# Mutational analysis of a minibinder for a lipocalin-like protein

The target is a lipocalin-like domain-containing protein from Pseudomonadota: MAKTEDLIGSWRMKAWTRTAVATGETTDALGPAPIGYIAYHSCGRMMATVFRGNRLPPGDRPWTVEEKAALFDDMLAYVASYRLEGDRVIHEVDGSWNPKWQGALERPFTLAGERLVISGAPGTDPATGEEVIYRMEFTKD

The starting binder has 64 residues: MDILRAMSDPDQYRLLFKLRAFLREHPDSPEYDRTRERLDELADVMDAEGLSSADYADFMFSHL

This is the structural model for those sequences.
């Protein structure tokens, strides 16, 4: 059974994947080699950031609206307080790069030593119609 | 433009991702400026239909 003290620390992302339920096919959620960290602090606050691994400046400035939209879509960043509820960690969002992210985010997780896995609920992918499950894997930094 | 409007929502998302990938992977391509224009045109069509790449990103991140 995981305790809050087991989460405290900095966790480096090793993988962010999606798996199609019907086929078991697993691919990268945000391209290969994403860069990200999740940090849980003893004060009760957490931070999460993830970026596409090859996130480069588009062409010459000034950037277009669509180039900025692509950059916005290639990352996440938020700050929250957190608490455990059984096998879930609850993130109460204080602020986020995307203002639609507000309130409580429930994250099923498993924790084994220095390995943290957070998985999402299944959902229907609007681009493919497939039922998919996302999974983020971290190691303690 | 009429070809883009005839595409289904999933096909519009997939084309958007393809055009974005091309721009990211081929910054020196002679097709770069034309691809930027195609991306802008597709984005205008999607916006007029109420379809947003931000909604796709929200789907992906909300299910993490």
């Amino acid at each position: 059974m995981a305790k809050t003290e087991d989460l405290i620390g900095s966790w480096r992302m090793k993988a962010w994947t999606r798996t199609a339920v019907a086929t078991g096919e697993t691919t990268d959620a945000l391209g290969p080699a994403p860069i990200g960290y999740i940090a849980y602090h003893s004060c009760g606050r957490m931070m999460a950031t993830v970026f596409r691994g090859n996130r480069l400046p588009p062409g010459d400035r000034p950037w277009t609206v669509e180039e900025k939209a692509a950059l916005f879509d290639d990352m996440l960043a938020y700050v929250a307080s957190y608490r455990l509820e059984g096998d879930r960690v609850i993130h109460e969002v204080d602020g986020s790069w995307n203002p639609k992210w507000q309130g409580a985010l429930e994250r099923p997780f498993t924790l084994a030593g220095e390995r943290l896995v957070i998985s999402g609920a299944p959902g229907t992918d609007p681009a493919t119609g497939e039922e998919v499950i996302y999974r983020m894997e971290f190691t303690k930094d | 433009m009429d070809i883009l409007r005839a595409m289904s929502d999933p096909d519009q998302y997939r084309l958007l991702f393809k055009l974005r990938a091309f721009l990211r992977e081929h910054p020196d391509s002679p097709e770069y400026d034309r691809t930027r224009e195609r991306l802008d045109e597709l984005a205008d069509v999607m916006d007029a239909e109420g379809l947003s790449s931000a909604d796709y990103a929200d789907f992906m991140f909300s299910h993490l």

The binder's fourth helix and C-terminus lie against a largely hydrophobic target surface that includes W16, M75, L76, W97, W101, Y134 and M136. Its second helix meets the target loop bearing P126 and A127, and its second and third helices reach an acidic target helix carrying E66, E67 and D73. All structures and binding outcomes are computational estimates, and none has been measured.

## Step 1. Positions 40 and 64

The variant with D to E at position 40 and L to I at position 64 probably binds about as strongly as the starting design, which remains the current lead. In the third helix, binder D40 only grazes target T64 and E66, whereas the longer E40 rests against E66. At the C-terminus, I64 still touches target W16 but trades M136 for W101 and Y134, and its backbone hydrogen bond moves from G120 to R107. These rearrangements appear to balance out.

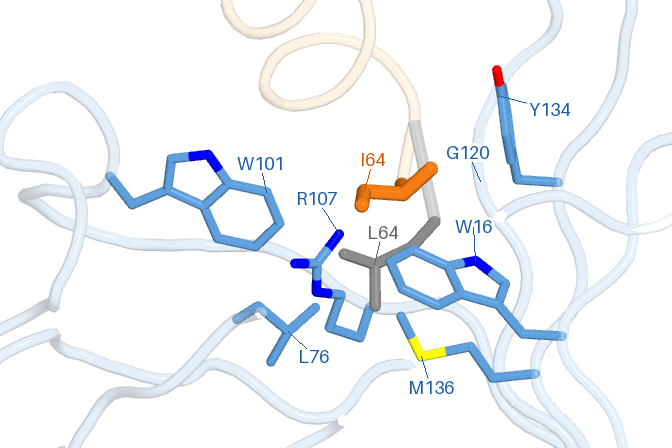
L to I at binder position 64 near target W16, R107 and M136, with the old side chain gray, the new one orange and target residues blue. Dashes in these pictures mark polar contacts in a single prediction; the text counts only contacts that most of the models share.

## Step 2. Positions 57 and 59

Given A to S at position 57 and F to W at position 59, the binder is predicted to bind better, and this variant becomes the current lead. Both positions lie in the fourth helix. The S57 hydroxyl adds a hydrogen bond to target D73, which alanine could only touch. W59 meets the same target residues as phenylalanine (G123 to P126, V132 and Y134), and its larger ring may cover them more fully. Binder D58 also switches from target N98 and K100 to W101. The contributions of the two mutations cannot be separated.

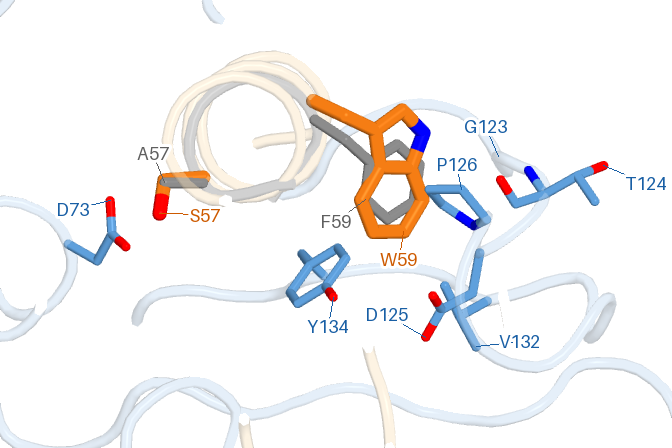
F to W at position 59 and A to S at position 57, with target D73, P126, V132 and Y134.

## Step 3. Position 10

For predicted binding, P to A at position 10 is beneficial, and the mutation is carried forward. This second-helix position touches target A127 both before and after. Elsewhere, binder Y32 gains a hydrogen bond to the backbone of target P58, while binder R36 loses its salt bridge to target E67. Removing the rigid proline may let the helices settle differently, but the contacts do not clearly explain the gain.

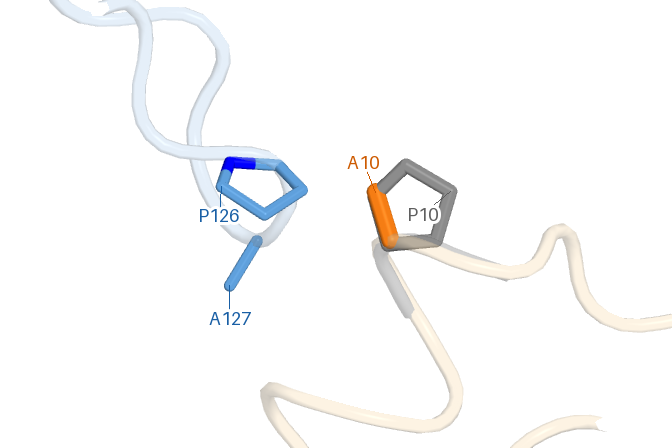
P to A at position 10, beside target P126 and A127.

## Step 4. Positions 59 and 60

Combining W to F at position 59 with M to P at position 60 severely compromises predicted affinity, and neither is kept. No reliable binding arrangement emerges. In the current lead, M60 lies against target W16 and Y134. Because the starting design accommodates F59, proline is the likelier cause: it lacks the backbone NH a helix needs and could distort the fourth helix.

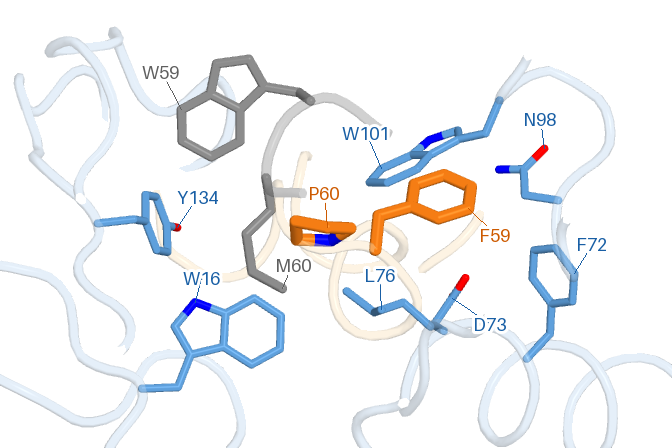
W to F at position 59 and M to P at position 60, laid onto the earlier design's pose near target W16 and Y134.

## Step 5. Positions 24 and 60

Pairing R to Q at position 24 with M to Y at position 60 greatly weakens the modelled interaction, so the current lead stands. The variant cannot be placed on the target with confidence. Binder R24, in the second helix, normally touches target R52 and N54, and glutamine would remove its charge repulsion with R52. A rigid tyrosine may fit poorly where methionine bends against target W16 and Y134, although either mutation could be responsible.

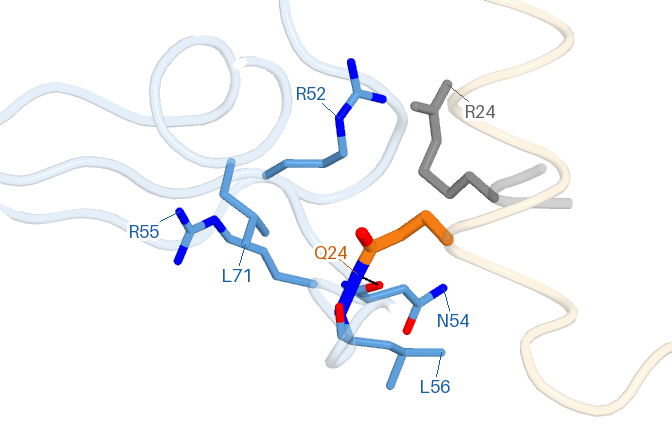
R to Q at position 24, near target R52 and N54.

## Step 6. Position 64

As a variant of the current lead, L to I at position 64 is expected to be an equally effective binder, and it is not adopted. Isoleucine keeps leucine's contacts with target W16, R107 and M136 and the backbone hydrogen bond to G120. The site seems indifferent to where this hydrophobic side chain branches.

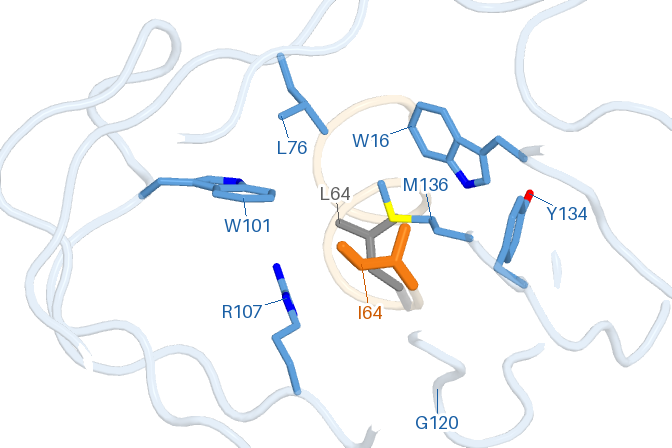
L to I at position 64, with target W16, R107, G120 and M136.

## Step 7. Position 56

The variant with Y to V at position 56 probably binds far less strongly and is set aside. From the fourth helix, binder Y56 hydrogen-bonds to target D125 and lies along D125, P126 and A127. Valine has neither the hydroxyl nor the reach, and only brushes P126 and A127. Binder Y13 also loses contact with target P126, suggesting that Y56 helps seat the binder against this loop.

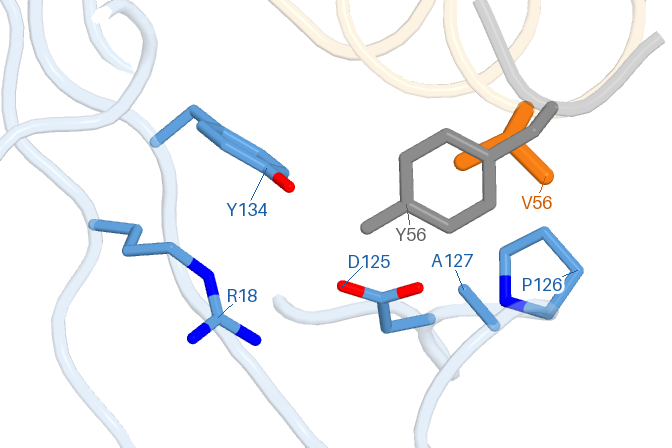
Y to V at position 56, beside target D125, P126 and A127.

## Step 8. Positions 17 and 64

If the binder is given F to Y at position 17 and L to Q at position 64, it will likely bind much worse, so both are dropped. Position 17, in the second helix, stays marginal, skimming target D73 instead of A127. Q64 hydrogen-bonds to target W16 but brings a polar amide into hydrophobic surroundings. Meanwhile, binder A10, Y13 and R14 lose interactions with target P126 and A127. The new hydrogen bonds apparently fail to offset this shift, which cannot be assigned to either mutation alone.

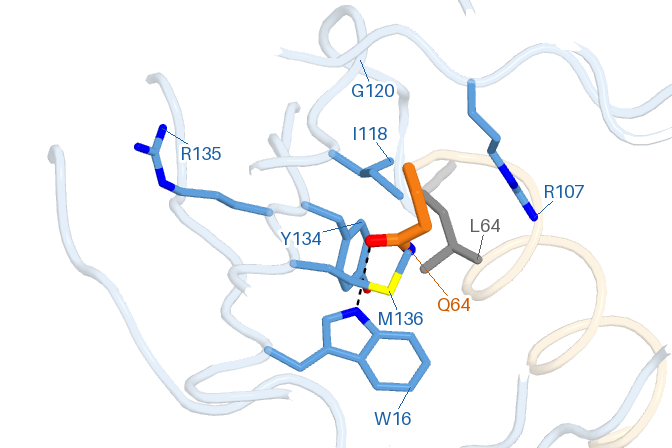
L to Q at position 64, with target W16, Y134 and M136.

## Step 9. Positions 13 and 56

As far as predicted binding goes, Y to F at position 13 with Y to M at position 56 is highly detrimental, and the current lead is retained. The model finds no dependable complex. Both binder tyrosines normally rest on target P126 and A127. Phenylalanine preserves the ring at 13, whereas methionine at 56 removes both the ring and the hydroxyl that bonds to target D125. Step 7 makes position 56 the stronger suspect.

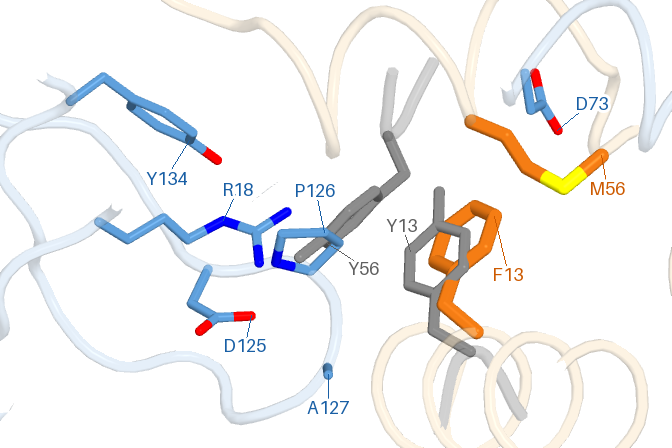
Y to M at position 56 and Y to F at position 13, near target D125, P126 and A127.

## Step 10. Position 60

The M to W mutation at position 60 sharply reduces predicted affinity and is not kept. With tryptophan, the binder has no well-defined placement. The space beside target W16 and Y134 probably suits flexible methionine better than a bulky ring. This single mutation also shows that a change at 60 can suffice for a loss like those in steps 4 and 5.

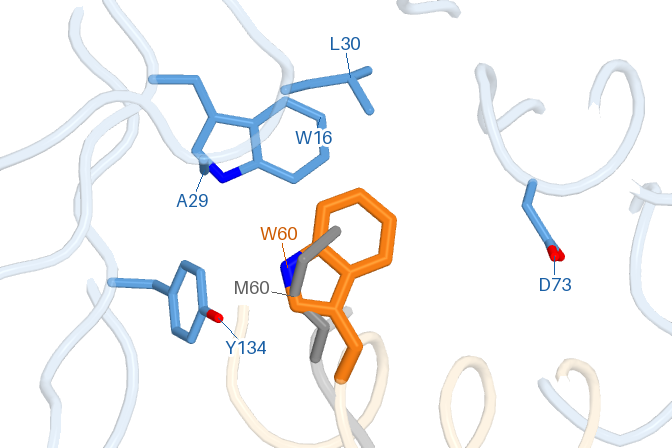
M to W at position 60, near target W16 and Y134.

## Step 11. Positions 34 and 40

Together, R to A at position 34 and D to E at position 40 strengthen the predicted interaction, giving a new current lead. Both lie in the third helix, where position 34 has no persistent target contact with either side chain. E40 reaches farther than aspartate, hydrogen-bonding to target T64 and lying against T64 and E66, despite the like charge of nearby E67. Binder R36 regains its salt bridge to target E67, while binder Y32 and L64 lose their hydrogen bonds to the target backbone. E40 is a plausible contributor, but it accompanies no gain in step 1, and A34 may act indirectly.

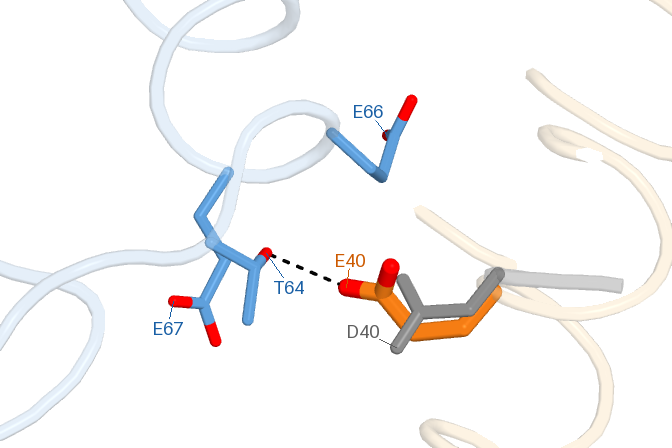
D to E at position 40, with target T64, E66 and E67.

## Step 12. Position 64

On the updated lead, L to I at position 64 yields an equally effective binder in the model, and leucine stays. Isoleucine maintains contact with target W16, R107 and M136 and also touches Y134, to no evident benefit.

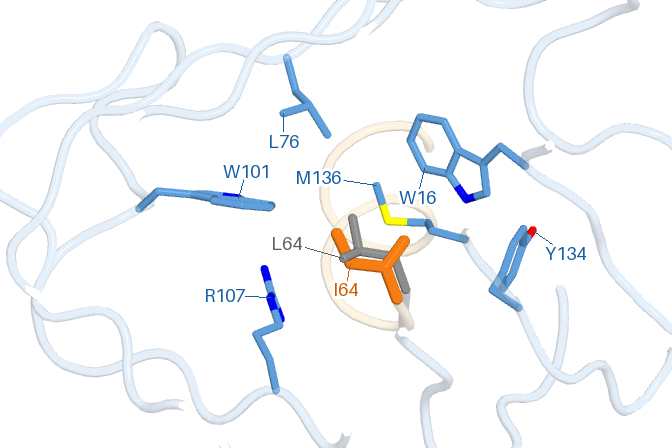
L to I at position 64, with target W16, R107, Y134 and M136.

## Step 13. Position 12

The variant with Q to K at position 12 probably binds just as strongly and is not carried forward. Neither side chain makes lasting target contact from this second-helix position, so the added positive charge presumably has no partner.

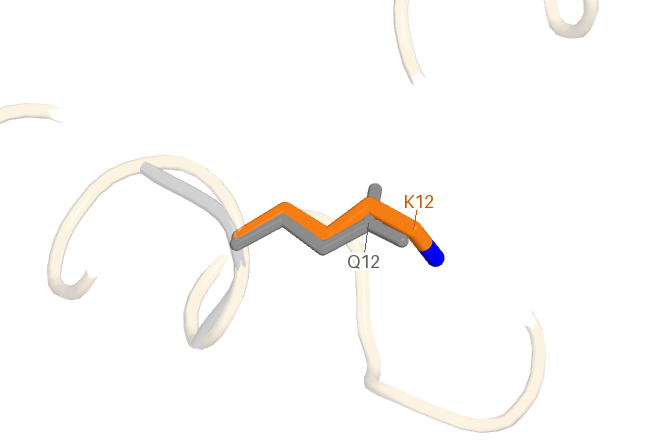
Q to K at position 12, with no target residue close enough to be drawn.

## Step 14. Position 39

With L to A at position 39, the binder will likely bind much worse, so leucine is retained. Alanine still touches target E66, but binder A43 loses its contact with that residue, and binder R14 no longer rests against target A127. The bulk of leucine may hold the third helix in place, through packing within the binder as well as against the target.

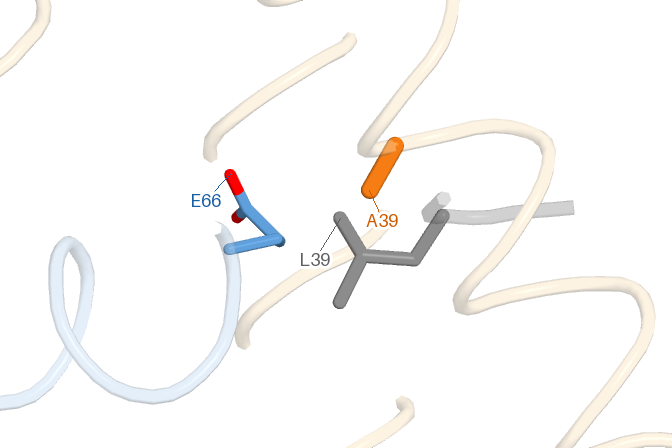
L to A at position 39, beside target E66.

## Step 15. Positions 28 and 64

For predicted binding, D to G at position 28 with L to I at position 64 is neutral, and the current lead is unchanged. Position 28 lies in a binder loop with no sustained target contact, where glycine's flexibility appears to be tolerated. I64 again reproduces leucine's contacts with target W16, R107 and M136.

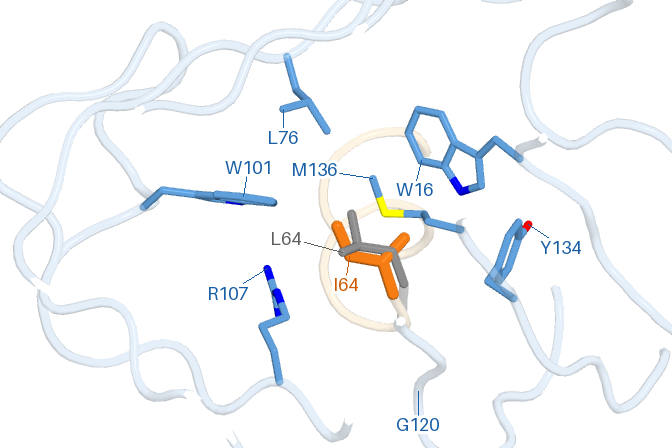
L to I at position 64, near target W16, R107 and M136.

## Step 16. Positions 24 and 59

Combining R to Q at position 24 with W to R at position 59 severely compromises expected affinity, and both are discarded. No trustworthy bound structure results. Arginine replaces the broad ring covering target G123 to P126, V132 and Y134 with a charged chain that would be costly to bury. This is a plausible cause, but Q24, also present in step 5, is not tested alone and may contribute.

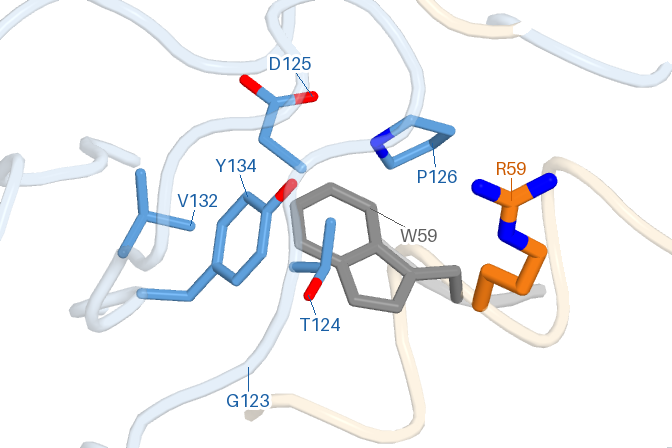
W to R at position 59, with target G123 to P126, V132 and Y134.

## Step 17. Position 54

Changing A to Q at position 54 weakens the predicted interaction, and alanine is kept. Binder A54, in the fourth helix, sits against target F72, whereas glutamine loses that contact and only skirts target N98 and K100. Binder D58 gains a salt bridge to target K100, but binder R20, L39 and E40 lose interactions with target E66 or T64. The larger, polar side chain may push the binder away from the acidic helix.

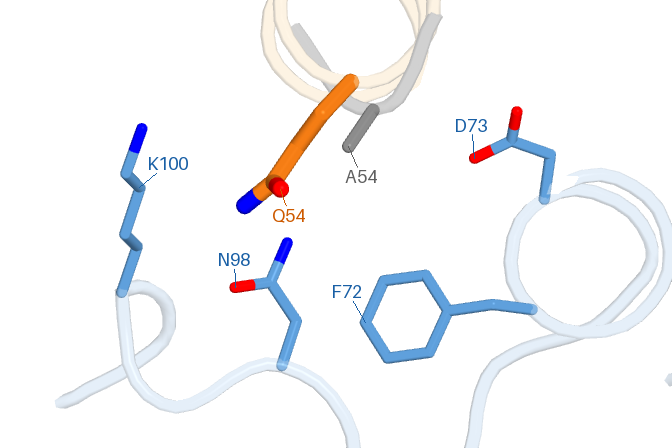
A to Q at position 54, with target F72, N98 and K100.

## The final design and what the target favors

The best design is the lead from step 11: MDILRAMSDADQYRLLFKLRAFLREHPDSPEYDATRERLEELADVMDAEGLSSADYSDWMFSHL

It carries P to A at position 10, R to A at 34, D to E at 40, A to S at 57 and F to W at 59. Its interface is modelled with confidence, and it is predicted to bind far better than the starting design.

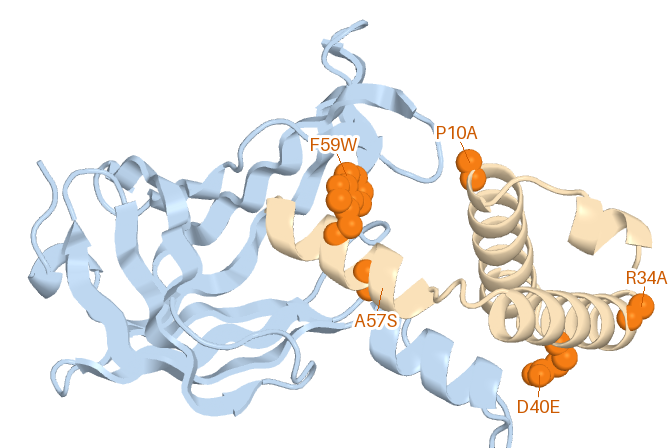
The final complex, with the target pale blue, the binder pale orange and side chains that differ from the start as orange spheres.

The predictions favor an interface centered on the binder's fourth helix: tyrosine at 56 to bond with target D125 and cover its loop, an aromatic ring at 59, and flexible methionine at 60 against target W16 and Y134. Binder F61, never varied, lies among target W16, M75, L76, W97 and W101. Leucine and isoleucine serve equally at 64, and alanine is preferred at 10 and 54.

Along the target's acidic helix, the predictions favor leucine at binder position 39, with R20 and R36 supplying salt bridges. S57 and E40 add hydrogen bonds to target D73 and T64, although each improves the design only alongside another mutation. Binder positions 12 and 28 tolerate the changes tried.

The predictions argue against shrinking binder Y56 or L39, placing glutamine at 54, or putting a bulky ring at 60. Proline at 60, arginine at 59 and glutamine at 64 also look unfavorable, with less certainty because each appears only in a double mutant.